Designing a minibinder against a Blautia nucleotidyltransferase domain-containing protein

This site on a nucleotidyltransferase domain-containing protein from Blautia poses a problem of mixed chemistry. Tyrosines and a methionine lie along a helix beside a run of aspartates, so a binder must cover greasy surface while accommodating negative charge. All structures and binding effects here are inferred by computation, not observed.

Target sequence: MSKLMQDLIEEYVEAIKKIYGSHVRQIILYGSYARGDFRPDSDVDIMILVDMSDLELKAYAQQLSYMTYDFNMDNDLDIKPIAKSEEMESLF

Starting minibinder: EIDLESEEDIKEFKKILKEARKKRKADLKILEEDAEKKGKDPKEVKKRLKEFKEHARAHLKRKLRKLRGNPKGGERAIKRIITFLDQALLELLQ

The binder presents its second and third helices. Its Phe52, His55, Ile81 and Phe84 gather around the target's Tyr66 and Tyr69, while its Lys63, Arg76 and Arg80 face the aspartates. Each mutant is made from, and compared with, the best design so far, called the incumbent.

Mutant 1. Once lysine 47 to alanine, alanine 77 to leucine and isoleucine 82 to leucine are in the sequence, predicted affinity is far lower, with no reliable model of the complex. Only Ala77 has a steady target contact beforehand, against Met73. Leucine may crowd that spot, though the other substitutions could disturb the binder itself.

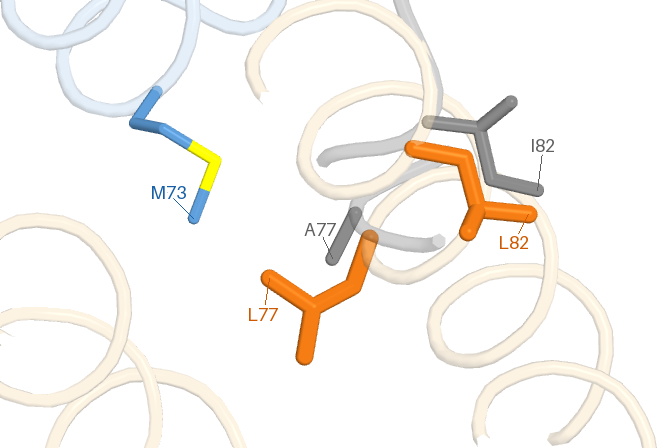
Alanine 77 to leucine and isoleucine 82 to leucine with target Met73, old side chains in gray, new in orange and target residues in blue. These views use one predicted model apiece and draw its polar contacts as dashes; the text follows the consensus of the predictions, so the two can differ.

Mutant 2. The form with phenylalanine 52 to proline and arginine 80 to proline is predicted to perform far worse than the incumbent. Phe52 rests on the target's Gln62 and Tyr66, and Arg80 forms salt bridges to its Asp76 and Asp78. Proline offers neither aromatic surface nor charge and disrupts helices, plausibly explaining why no dependable docking emerges.

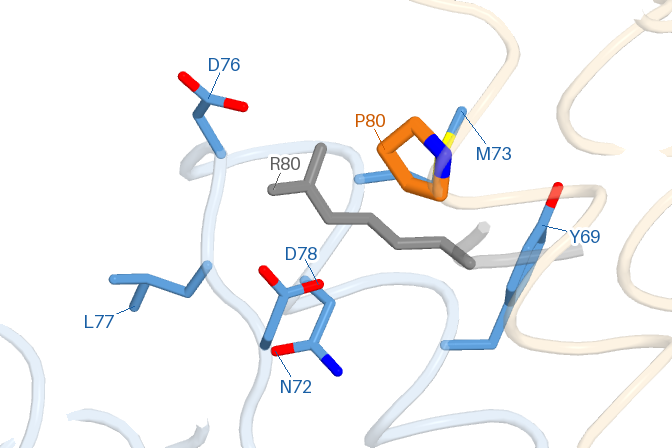
Arginine 80 to proline, overlaid on the earlier pose, with target Met73, Asp76 and Asp78.

Mutant 3. Histidine 55 to leucine, alanine 56 to glycine and histidine 59 to arginine together seem, in the model, highly unfavorable to binding. All three original residues touch the target's Tyr69, and both histidines hydrogen-bond to its Asp70. The mutant's placement is uncertain, and no single substitution can be blamed.

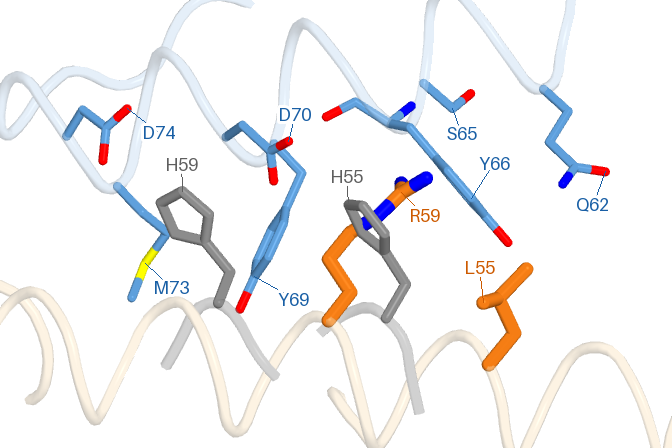
Histidine 59 to arginine and histidine 55 to leucine, overlaid on the earlier pose, with target Tyr69, Asp70 and Asp74.

Mutant 4. With alanine 56 to serine and arginine 80 to leucine, computed affinity falls steeply and the binding mode is unresolved. Serine adds a hydroxyl where Ala56 meets the target's Tyr69. Leucine cannot reproduce the salt bridges of Arg80 or its hydrogen bond to the target's Leu77 backbone, probably a costly loss.

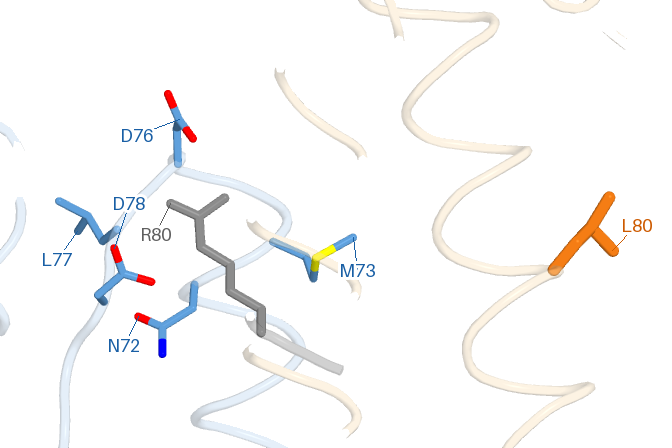
Arginine 80 to leucine, overlaid on the earlier pose, with target Asp76, Leu77 and Asp78.

Mutant 5. The combination of histidine 59 to leucine, lysine 66 to tyrosine and lysine 79 to glutamine is expected to fare much worse than the incumbent. His59 lies against the target's Tyr69, Asp70 and Met73, whereas Lys66 only grazes its Asp74 and Lys79 has no steady partner. No trustworthy complex results. Leucine's shape or the loss of positive charge might matter, but the contacts cannot decide.

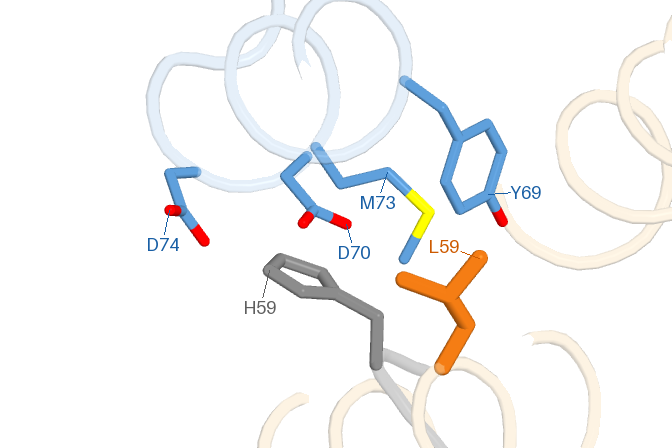
Histidine 59 to leucine with target Tyr69, Asp70, Met73 and Asp74.

Mutant 6. Alanine 56 to glutamate, lysine 79 to leucine and phenylalanine 84 to tyrosine appear very damaging to predicted binding, leaving the docking uncertain. Glutamate brings bulk and charge to the close approach between Ala56 and the target's Tyr69. Tyrosine adds a hydroxyl where Phe84 covers the target's Ser65, Tyr66 and Tyr69. Either may fit poorly.

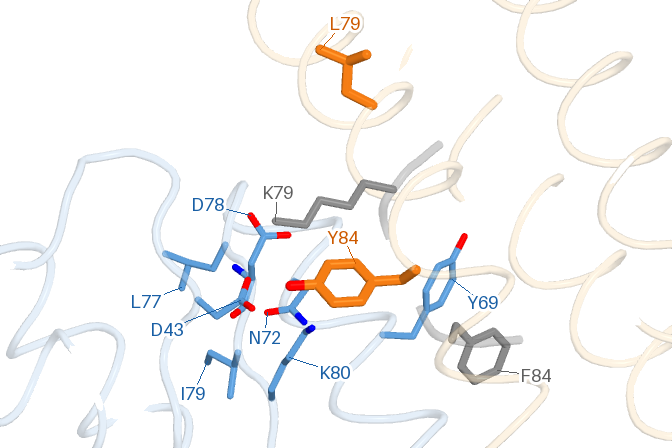
Phenylalanine 84 to tyrosine and lysine 79 to leucine, overlaid on the earlier pose, with target Tyr69, Asn72 and Asp78.

Mutant 7. Once leucine 60 to valine and glutamine 94 to isoleucine are introduced, modelled affinity is far lower and no clear complex forms. Leu60 only brushes the target's Tyr69 and Met73, and the terminal Gln94 its Lys58. Such light contacts do not explain so large a loss.

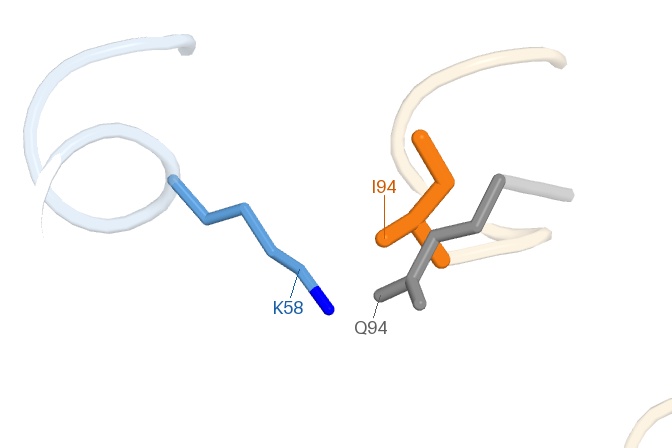
Glutamine 94 to isoleucine with target Lys58.

Mutant 8. The form carrying glutamate 51 to tryptophan, alanine 56 to glutamate and lysine 79 to glutamate performs far below the incumbent in prediction, without a credible pose. Glu51 scarcely reaches the target's Tyr66. Glutamate may again crowd the target's Tyr69, and the added negative charge could repel its aspartates.

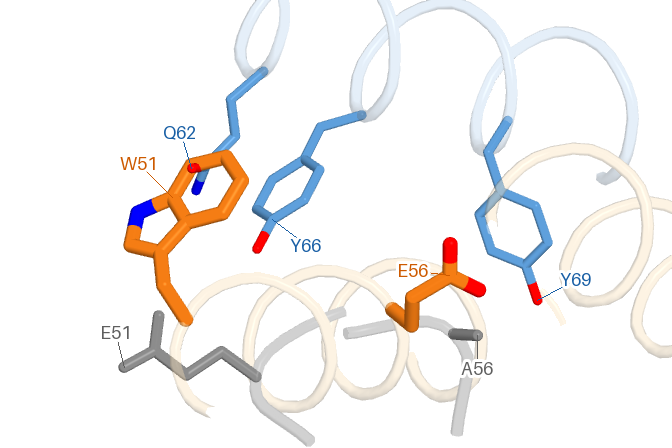
Glutamate 51 to tryptophan and alanine 56 to glutamate, overlaid on the earlier pose, with target Gln62, Tyr66 and Tyr69.

Mutant 9. Alanine 56 to glutamine, leucine 60 to alanine and arginine 76 to tyrosine look strongly unfavorable to computed binding, and the binder cannot be placed with confidence. Tyrosine cannot keep the salt bridge from Arg76 to the target's Asp76. Every enlargement of binder position 56, charged or neutral, has accompanied a loss, suggesting little room beside the target's Tyr69.

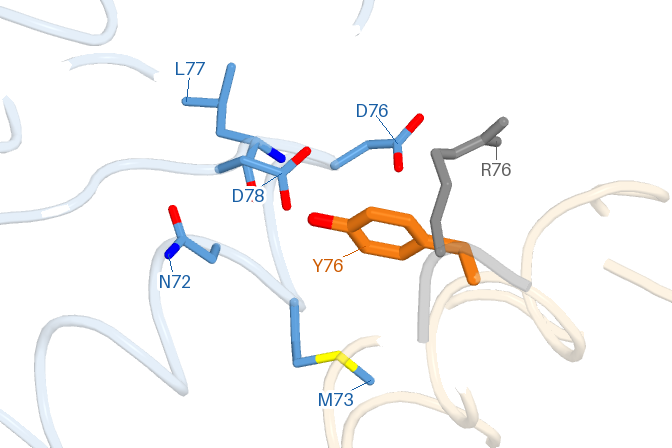
Arginine 76 to tyrosine, overlaid on the earlier pose, with target Asp76 and Asp78.

Mutant 10. Once alanine 56 to glycine and glutamate 91 to isoleucine are in the sequence, predicted affinity is higher. Gly56 gives up alanine's packing on the target's Tyr69 but keeps the backbone hydrogen bond. Ile91 loses glutamate's hydrogen bond to the target's Ser65, retains contact with Ala61 and adds Gln62. The binder's Lys63 shifts from the target's Asp74 to Met73 and Asp76, while Arg80 loses its salt bridge to Asp76. A closer approach or better nonpolar packing could explain the gain. Both substitutions enter the incumbent.

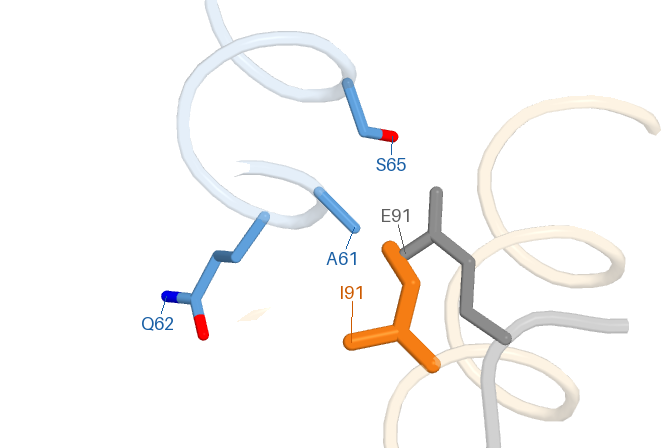
Glutamate 91 to isoleucine with target Ala61, Gln62 and Ser65.

Mutant 11. The form with histidine 55 to leucine and glutamine 94 to tryptophan is modelled as far inferior to the new incumbent, with no settled docking. His55 lies on the target's Tyr66 and Tyr69 and hydrogen-bonds to Asp70, a dual role leucine cannot fill. Tryptophan may also upset the hydrogen bond that Gln94 now makes to the target's Lys58 backbone.

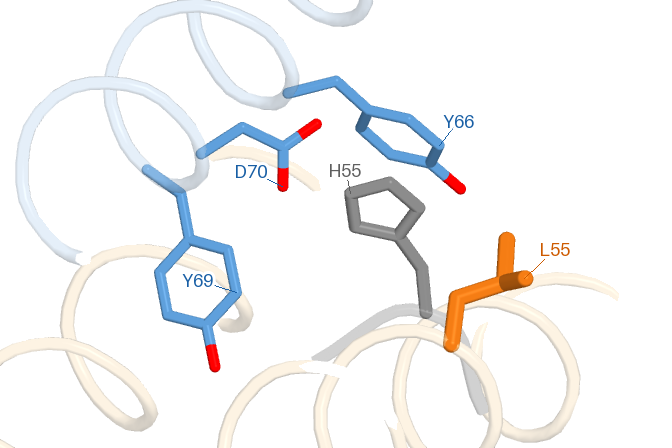
Histidine 55 to leucine, overlaid on the earlier pose, with target Tyr66, Tyr69 and Asp70.

Mutant 12. Alanine 77 to phenylalanine, phenylalanine 84 to threonine and isoleucine 91 to threonine seem severely unfavorable to predicted binding, giving no reliable complex. The threonines offer less nonpolar surface to the target's tyrosines and Ala61, while a large ring replaces a methyl group beside its Met73. Underfilling and overfilling may both contribute.

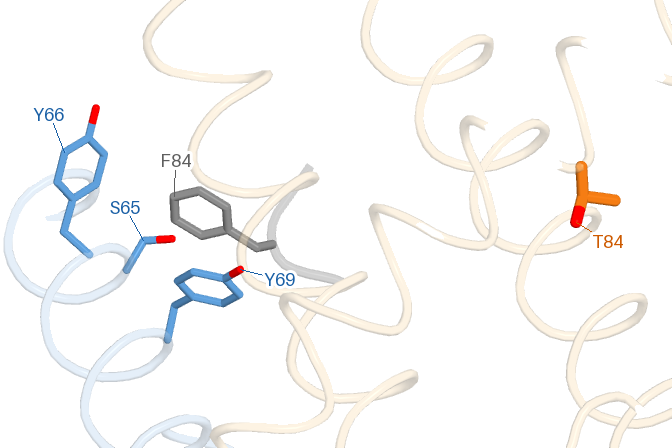
Phenylalanine 84 to threonine, overlaid on the earlier pose, with target Ser65, Tyr66 and Tyr69.

Mutant 13. With histidine 55 to phenylalanine and phenylalanine 84 to methionine, expected affinity drops sharply and the pose becomes doubtful. Phenylalanine keeps a ring but cannot hydrogen-bond to the target's Asp70, and methionine lacks a flat face for its tyrosines. Hydrophobicity alone appears insufficient for this pair of positions.

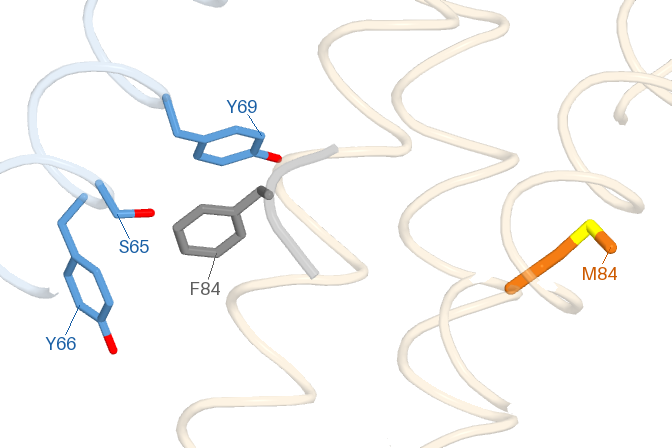
Phenylalanine 84 to methionine, overlaid on the earlier pose, with target Ser65, Tyr66 and Tyr69.

Mutant 14. The form with histidine 55 to glutamate and phenylalanine 84 to leucine is computed to perform far worse than the incumbent, again without a dependable complex. Both original rings rest on the target's Tyr66 and Tyr69. Their removal probably weakens that cluster, and glutamate may repel the target's Asp70.

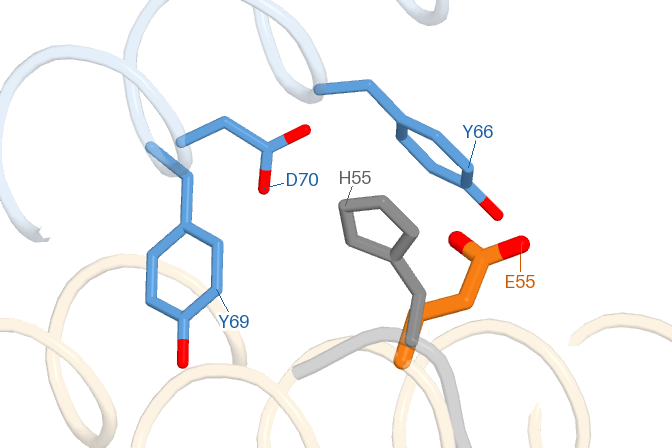
Histidine 55 to glutamate, overlaid on the earlier pose, with target Tyr66, Tyr69 and Asp70.

Mutant 15. Alanine 77 to valine and glutamine 94 to arginine appear unfavorable to modelled binding, though the complex holds together. Val77 still meets the target's Met73. Arg94 loses glutamine's packing and hydrogen bond at the target's Lys58 and only skims it, perhaps through charge repulsion. The binder's Arg80 regains its salt bridge to Asp76, evidently without compensating.

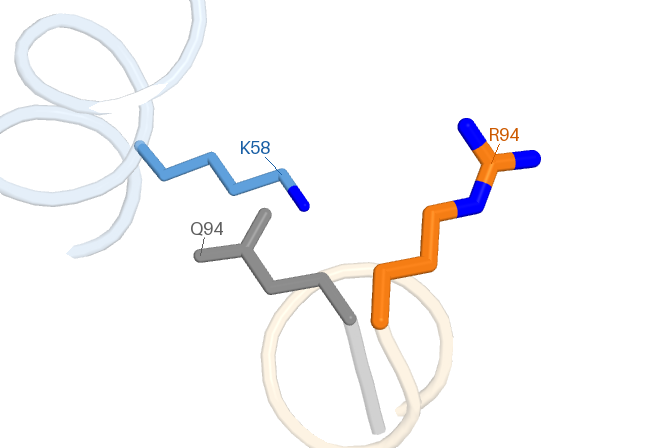
Glutamine 94 to arginine with target Lys58.

Mutant 16. Once lysine 53 to glutamine, histidine 59 to valine and arginine 80 to lysine are in place, predicted affinity is higher. Binder position 53 has no steady target contact before or after. Val59 keeps the packing on the target's Tyr69 and Met73 but forfeits hydrogen bonds to Asp70 and Asp74, which thus seem dispensable. Lys80 preserves arginine's contacts. The binder's Leu60, Arg76 and Gln87 lose interactions with the target's Met73, Asp78 and Ser65, respectively, so contacts alone do not explain the gain. All three substitutions join the incumbent.

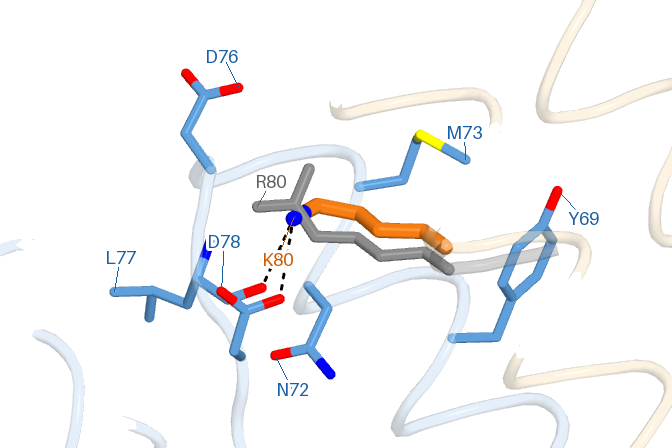
Arginine 80 to lysine with target Asn72, Met73, Asp76, Leu77 and Asp78.

Mutant 17. The form with arginine 65 to lysine and lysine 80 to arginine is predicted to perform on a par with the incumbent, which is retained. Binder position 65 has no steady target contact either way. Arg80 repeats lysine's interactions, including the salt bridge to the target's Asp78, and the binder's Leu60 regains contact with Met73. Either long cation seems to serve.

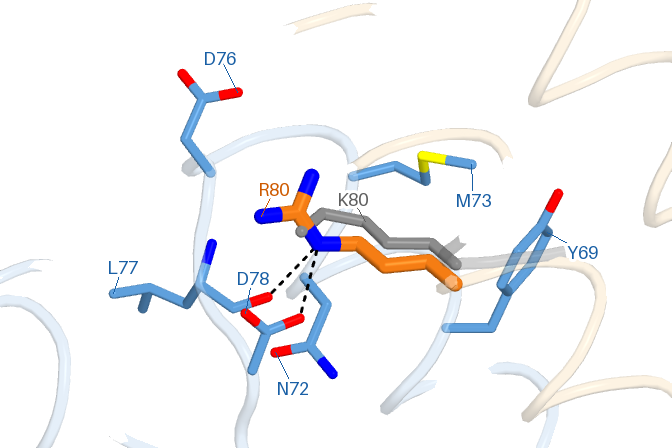
Lysine 80 to arginine with target Asn72, Met73, Asp76, Leu77 and Asp78.

The best design overall is mutant 16, which carries Gln53, Gly56, Val59, Lys80 and Ile91. It is predicted to bind better than the starting design, with a confidently modelled interface.

Final sequence: EIDLESEEDIKEFKKILKEARKKRKADLKILEEDAEKKGKDPKEVKKRLKEFQEHGRAVLKRKLRKLRGNPKGGERAIKKIITFLDQALLILLQ

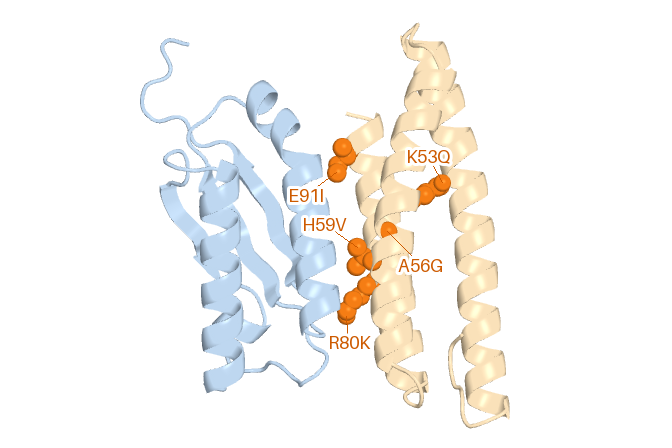
The whole final complex, with the target pale blue, the binder pale orange and side chains that differ from the start as orange spheres.

What does this target want from a binder? Since substitutions always come in groups, each preference is an inference. Around the target's Tyr66 and Tyr69, the predictions favor binder Phe52, Phe84 and Ile81, with His55 combining a ring and a hydrogen bond to Asp70. They favor minimal bulk at binder positions 56 and 77, and accept a compact valine at 59 against the target's Tyr69 and Met73. Toward its Asp76 and Asp78, they favor long cations, namely Lys63 and either lysine or arginine at 80. At the other end, binder Ile91 suits the target's Ala61, and Gln94 its Lys58. The predictions argue against proline in the interface helices, anything larger than alanine at 56 or 77, replacing the rings at 55 and 84, and removing the charge at 80.